Substitutions in a nanobody against a viral ankyrin

Target, a viral ankyrin: MESFVIGQVFGDRNDRGDNFLHDICHHGCLSLLIRAWQWLDQTHNPLLQQFNYEGYQCVHIVARHHRGQKAVQLLEVLMELGADLNTPDRTSGSTALHLAVTYQDYELVTWMCQETSVNLEACDFSRLKAYQVAWKRNDLKMMDIFKKYHADCDQPYSSDSESEN

Starting nanobody, numbered sequentially rather than by an antibody scheme: EVQLVESGGGLVKPGGSLRLSCAASGFTFSSYSMAWFRQAPGKEREFVSAIGRYGFTRYARSVKGRFTISRDNAKNSLYLQMNSLRAEDTAVYYCAATKGGRFSEETSEYDYWGQGTLVTVSS

The predicted pose of the binder on its target:
């Protein structure tokens, strides 16, 4: 049992400012994430709420570095740990949903649209919803996912002429 | 059809213990987060404890350290071990299930409910 040693290491941060949970999420090892949490206090863990020096919580790291069902499973575990998928990163104001759109992760976006706790209308620092990021990138497949799940599909900041829709 | 059936309630003296069970059917048990709520006479239903699909747990402050939630996916069963019972724990205890993937203290987040089992803590 490594519980005491792991508890002492959880305060350390690497050169990117990553804590232990950040590092596990970079690797994407689901079993290690589950096992490490079994040794932590399962309530109000401050490591889950920390941002690294790039401005990311664990949820952002998962959305940036993993795809599809693997990312879904990692986020499901993080949500059980108390993670908020709606937390904006400190770099661009991007939620995990914005990041999933940016990386064209259609499976992850589909799953997120099905999750009732995910705010489809959250805006990044550019005041863009995730749908609008897809629109600006001309990602028709991504836009269709949002339309299926009744996201507000307004175009981003446009001249007054777009109000004629 | 989804069914959640609680059992194990009863009369117990203060300081005693009970173990509640909830038998689930009609859905893929391992895909759901499970919770216990309770309702005392004249009060709103309140959160007691939850256990996620991956086995992580949450407890109301009033029961933490005294109650232990667990699940057995092979038996489609949810459990609540209640130790050091107090008069304040007297209530109807309800089993609840949600696919939404997060722990919630809000009753509106849960899709399925059992009919409840009465726990009475009395001298």
């Amino acid at each position: 049992m490594e519980s005491f040693v792991i508890g002492q290491v959880f305060g350390d941060r690497n050169d990117r400012g990553d804590n232990f949970l950040h590092d596990i999420c970079h690797h994407g090892c689901l079993s290690l994430l589950i096992r490490a949490w079994q040794w932590l206090d399962q309530t109000h863990n401050p490591l889950l709420q920390q941002f690294n020096y790039e401005g990311y919580q664990c949820v952002h790291i998962v959305a940036r570095h993993h795809r599809g069902q693997k990312a879904v499973q990692l986020l499901e575990v993080l949500m059980e740990l108390g993670a908020d998928l709606n937390t904006p990163d400190r770099t661009s104001g991007s939620t995990a949903l914005h990041l999933a759109v940016t990386y064209q992760d259609y499976e992850l976006v589909t799953w997120m649209c099905q999750e009732t706790s995910v705010n489809l209308e959250a805006c990044d620092f550019s005041r863009l919803k995730a749908y609008q990021v897809a629109w600006k990138r001309n990602d028709l497949k991504m836009m269709d996912i949002f339309k299926k799940y009744h996201a507000d599909c307004d175009q981003p900041y446009s001249s007054d002429s777009e109000s004629e829709n | 059809e989804v069914q959640l059936v609680e059992s194990g309630g009863g009369l117990v003296k203060p300081g005693g213990s009970l173990r509640l069970s909830c038998a689930a059917s009609g859905f893929t048990f391992s895909s759901y987060s499970m919770a216990w709520f309770r309702q005392a006479p004249g009060k709103e239903r309140e959160f007691v404890s939850a256990i996620g699909r991956y086995g992580f747990t949450r407890y109301a402050r009033s029961v933490k350290g005294r109650f232990t939630i667990s699940r057995d996916n092979a038996k489609n069963s949810l459990y609540l071990q209640m130790n050091s019972l107090r008069a304040e724990d007297t209530a109807v205890y309800y089993c609840a299930a949600t696919k939404g993937g997060r722990f919630s203290e809000e009753t509106s987040e849960y899709d399925y409910w059992g009919q409840g089992t009465l726990v009475t803590v009395s001298s």

All structures and outcomes here were computed predictions, not laboratory measurements.

1. The variant changing phenylalanine 103 to leucine, in the nanobody's CDR3 loop, showed improved predicted binding. Phe103 had rested against the target's Glu80, whereas the smaller, still nonpolar leucine only grazed it. This reduced contact did not explain the gain. The Leu103 design became the running best.

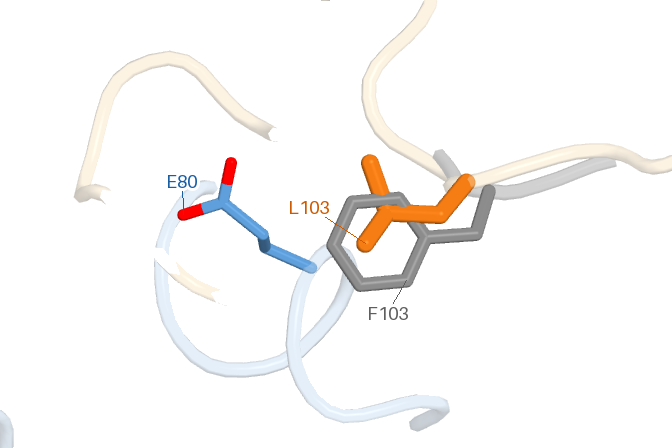
Phenylalanine 103 to leucine, with the old side chain in gray, the new one in orange and the target's Glu80 in blue. Only one of the repeated predictions is pictured each time, with dashes for its possible hydrogen bonds; the text follows the consensus of the predictions, so the two can differ.

2. Changing threonine 57 to proline, in CDR2, left the running best as the better predicted binder. Thr57 had brushed the target's Gln42. Proline lay against the target's Trp37 instead, but the neighboring binder residue, Phe56, lost its contact with the target's Ile34. Proline restricts the backbone, and may have made its own contact at its neighbor's expense. Thr57 was kept.

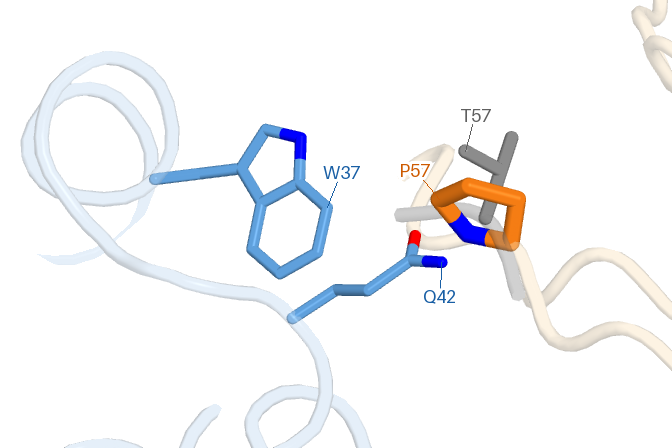
Threonine 57 to proline, beside the target's Trp37 and Gln42.

3. When phenylalanine 56 to tyrosine was set against the running best, the predicted advantage lay heavily with the running best. In CDR2, Phe56 had covered a largely hydrophobic patch on the target's helices, made of Ile34, Trp37, Val77, Glu80 and Leu81. The variant could not be placed reliably on the target. Tyrosine adds only a hydroxyl, so the likely cost was fitting an extra polar group into that patch. Phe56 stayed.

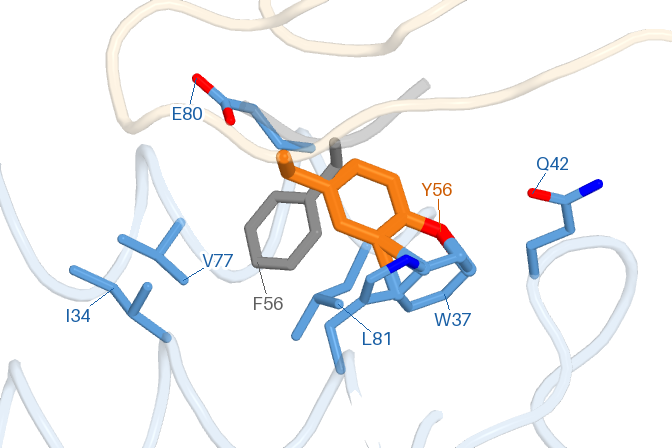
Phenylalanine 56 to tyrosine, among the target's Ile34, Trp37, Val77, Glu80 and Leu81.

4. Changing leucine 103 to arginine was predicted to weaken the interface greatly. Leu103 had made only glancing contact with the target's Glu80, and although arginine can pair with glutamate, no dependable complex emerged. A nearby opposite charge was apparently not enough to accommodate this long, strongly hydrated side chain, and leucine was retained.

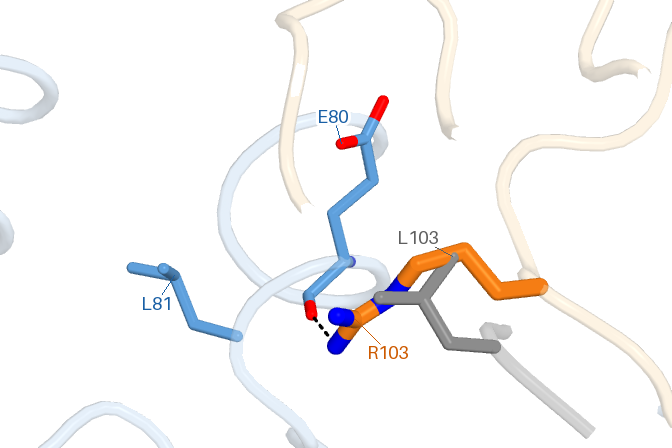
Leucine 103 to arginine, near the target's Glu80 and Leu81.

5. The variant changing arginine 53 to leucine, in CDR2, showed reduced predicted binding. Arg53 had lain against the target's Glu76 and formed a salt bridge with it, while its backbone hydrogen-bonded to the target's Glu80. The variant's placement was uncertain, but leucine cannot form an ion pair, which plausibly accounted for the loss. Arg53 was kept.

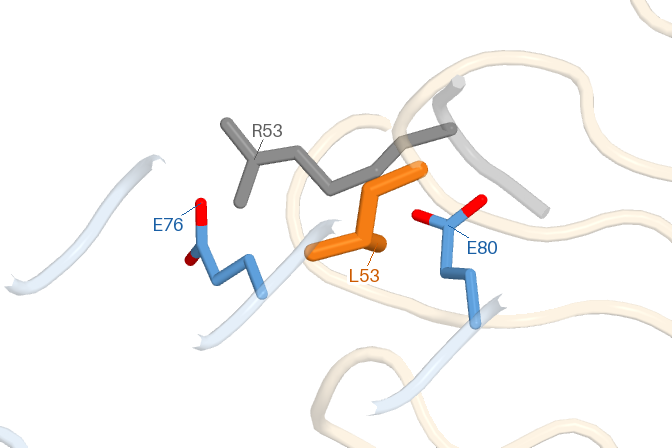
Arginine 53 to leucine, with the target's Glu76 and Glu80.

6. Changing tyrosine 54 to serine left the running best as by far the better predicted binder. From CDR2, Tyr54 had spanned the target's Glu76, Val77 and Glu80, hydrogen-bonding to Glu76 through its side chain and to Glu80 through its backbone. The variant had no trustworthy bound structure and was dropped. Serine also carries a hydroxyl, but probably lacked both the reach and the packing surface of the ring.

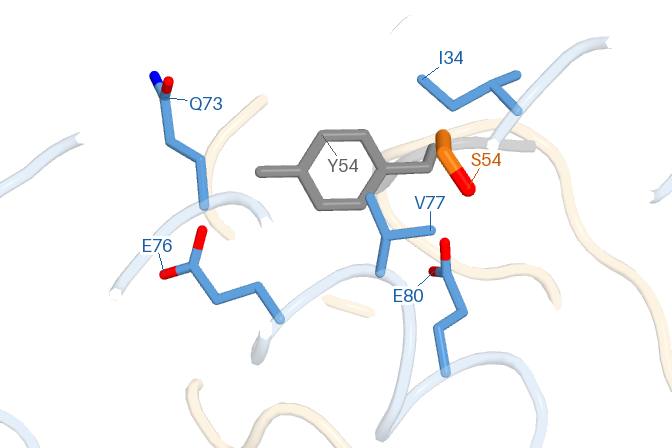
Tyrosine 54 to serine, laid onto the earlier design's pose beside the target's Glu76, Val77 and Glu80.

7. In a comparison of arginine 53 to histidine with the running best, predicted binding favored the running best, which was retained. The contacts of histidine could not be assigned with confidence. Being shorter than arginine and mostly uncharged at neutral pH, it was probably a poor replacement in the salt bridge to the target's Glu76.

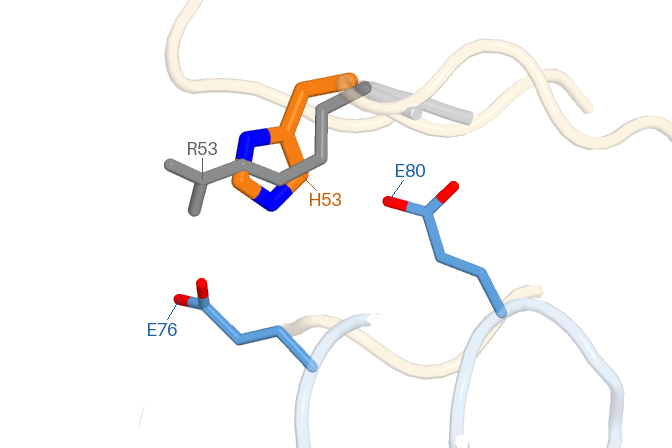
Arginine 53 to histidine, with the target's Glu76 and Glu80.

8. Changing glycine 52 to arginine, in CDR2, weakened the modelled interface severely. Gly52 had only just reached the target's Glu80, and the variant found no well-defined position on the target. Glycine fits tight spaces and permits unusual backbone angles, so a large replacement may have crowded the target or distorted the loop carrying Arg53 and Tyr54. Glycine stayed.

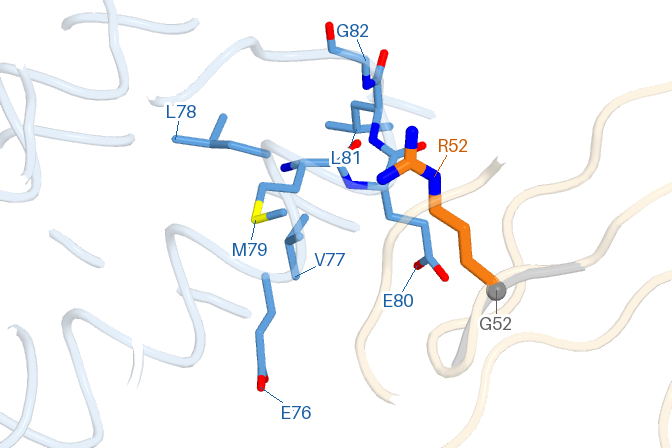
Glycine 52 to arginine, laid onto the earlier design's pose against target residues Glu76 through Gly82.

9. The variant changing leucine 103 to histidine showed sharply reduced predicted binding and was set aside. Leucine's light touch on the target's Glu80 gave way to an uncertain complex. Taken with the arginine result, this suggested that the position tolerated polar side chains poorly, even compact ones.

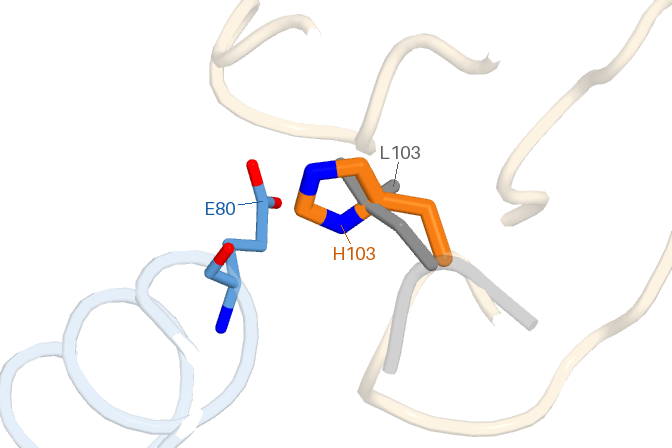
Leucine 103 to histidine, next to the target's Glu80.

10. With tyrosine 54 changed to lysine, the running best remained much the better predicted binder. Lysine could in principle complement the target's Glu76 and Glu80, both partners of Tyr54, yet no reliable binding arrangement was found. Positive charge, like serine's hydroxyl, seemed unable to replace a ring that combined broad packing with a well-placed hydrogen bond. Tyr54 was retained.

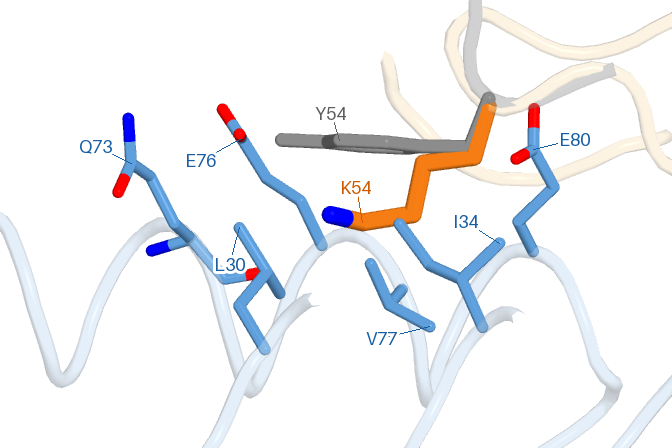
Tyrosine 54 to lysine, laid onto the earlier design's pose near the target's Ile34, Glu76, Val77 and Glu80.

11. Weighing leucine 103 to tyrosine against the running best gave a large predicted advantage to the running best. Leucine had sat at the edge of the target's Glu80, while tyrosine's contacts remained unresolved. Phenylalanine had trailed leucine by a smaller margin, so the hydroxyl probably added a penalty beyond the bulk of the ring. Leu103 was kept.

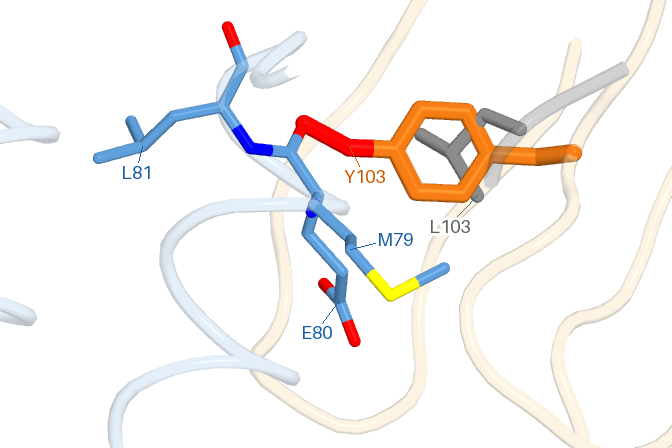
Leucine 103 to tyrosine, beside the target's Met79, Glu80 and Leu81.

12. Changing arginine 102 to proline, in CDR3, was predicted to weaken the interface. Arg102 had touched the target's Ser117 in the starting design, but in the running best it leaned on the target's Met79 and hydrogen-bonded to the backbone of the target's Ala83. The variant could not be positioned with confidence. Proline cannot donate that hydrogen bond and also stiffens a loop, and either effect may have mattered. Arg102 stayed.

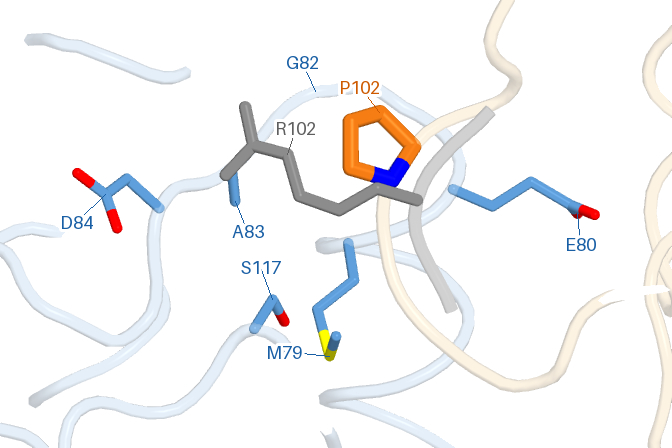
Arginine 102 to proline, with the target's Met79, Ala83 and Ser117.

13. The variant changing phenylalanine 56 to isoleucine showed improved predicted binding. Isoleucine kept the contacts with the target's Trp37, Glu80 and Leu81 and gave up those with Ile34 and Val77, so the extent of contact did not explain the result. A smaller, branched, nonpolar side chain may simply have fitted the patch more easily than either aromatic ring. Ile56 joined Leu103 in the running best.

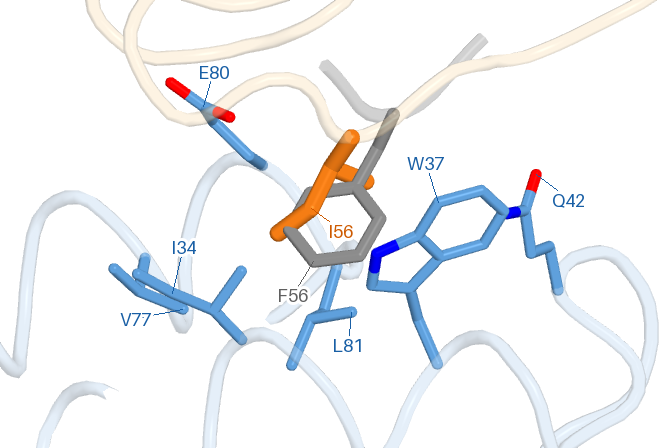
Phenylalanine 56 to isoleucine, among the target's Ile34, Trp37, Val77, Glu80 and Leu81.

14. Changing arginine 53 to tyrosine left the running best ahead in predicted binding. Tyrosine preserved both the packing against the target's Glu76 and the backbone hydrogen bond to the target's Glu80, but the salt bridge was gone. Together with the leucine and histidine variants, this pointed to charge pairing as arginine's particular contribution. Arg53 was retained.

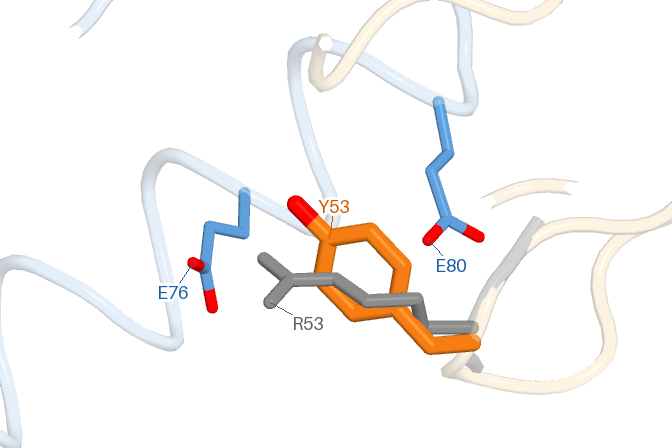
Arginine 53 to tyrosine, with the target's Glu76 and Glu80.

15. When threonine 57 to proline was compared with the running best, which now carried Ile56, the predicted advantage went to the variant. A backbone hydrogen bond from Thr57 to the target's Gln42 was exchanged for packing of the proline ring against the target's Trp37. The same substitution had been unfavorable beside Phe56, where it cost that residue a contact, so isoleucine perhaps suited the constrained backbone better. Pro57 was carried forward.

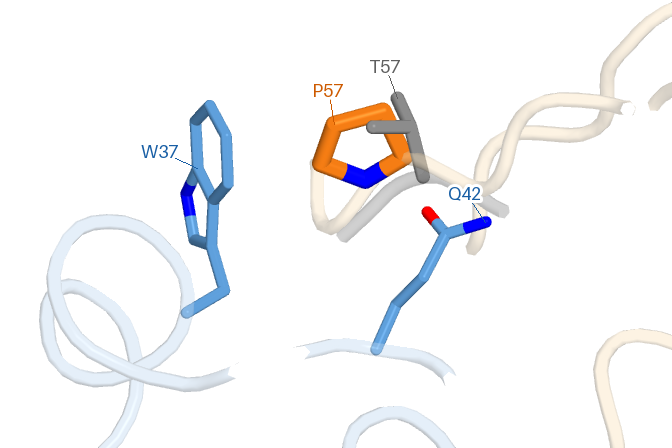
Threonine 57 to proline in the Ile56 design, beside the target's Trp37 and Gln42.

The best design overall combined phenylalanine 56 to isoleucine, threonine 57 to proline and phenylalanine 103 to leucine. It ranked far above the starting nanobody in predicted binding, and its interface was modelled with confidence.

Final nanobody: EVQLVESGGGLVKPGGSLRLSCAASGFTFSSYSMAWFRQAPGKEREFVSAIGRYGIPRYARSVKGRFTISRDNAKNSLYLQMNSLRAEDTAVYYCAATKGGRLSEETSEYDYWGQGTLVTVSS

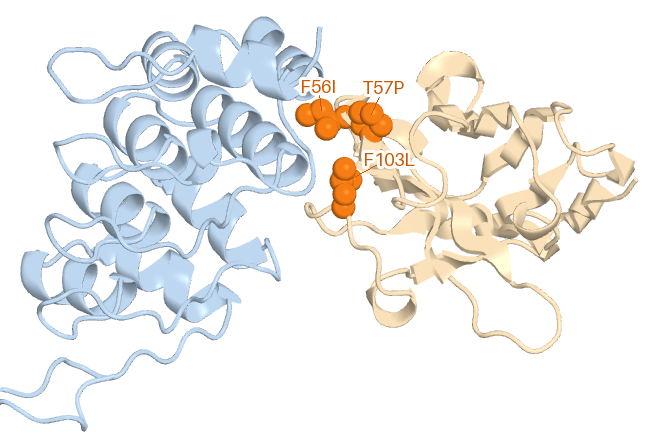
The whole final complex, with the target in pale blue, the nanobody in pale orange and the substituted side chains Ile56, Pro57 and Leu103 as orange spheres.

The predictions favored a binder whose CDR2 matched both the acidic and the hydrophobic parts of the target's helical surface. At the target's Glu76 and Glu80, they preferred arginine at binder position 53 for its salt bridge and tyrosine at 54 for its packing and hydrogen bond, with both backbones bonded to Glu80. Over the target's Ile34, Trp37 and Leu81, they preferred nonpolar isoleucine at 56, and proline at 57 helped only once that isoleucine was present. In CDR3, they favored aliphatic leucine at 103, which lay against Glu80 in the final complex. Hydrogen bonds to the target's loops completed that interface, from the binder's Arg58 and Tyr59 to Gln42 and from its Gly101 to Glu115, although these binder positions were never varied.

The predictions disfavored uncharged replacements at 53 and proline at 102. They weighed most heavily against arginine in place of Gly52, serine or lysine in place of the Tyr54 ring, and the polar or charged side chains tried at 56 and 103. Despite the target's glutamates, added positive charge was strongly disfavored at every position where it was tried.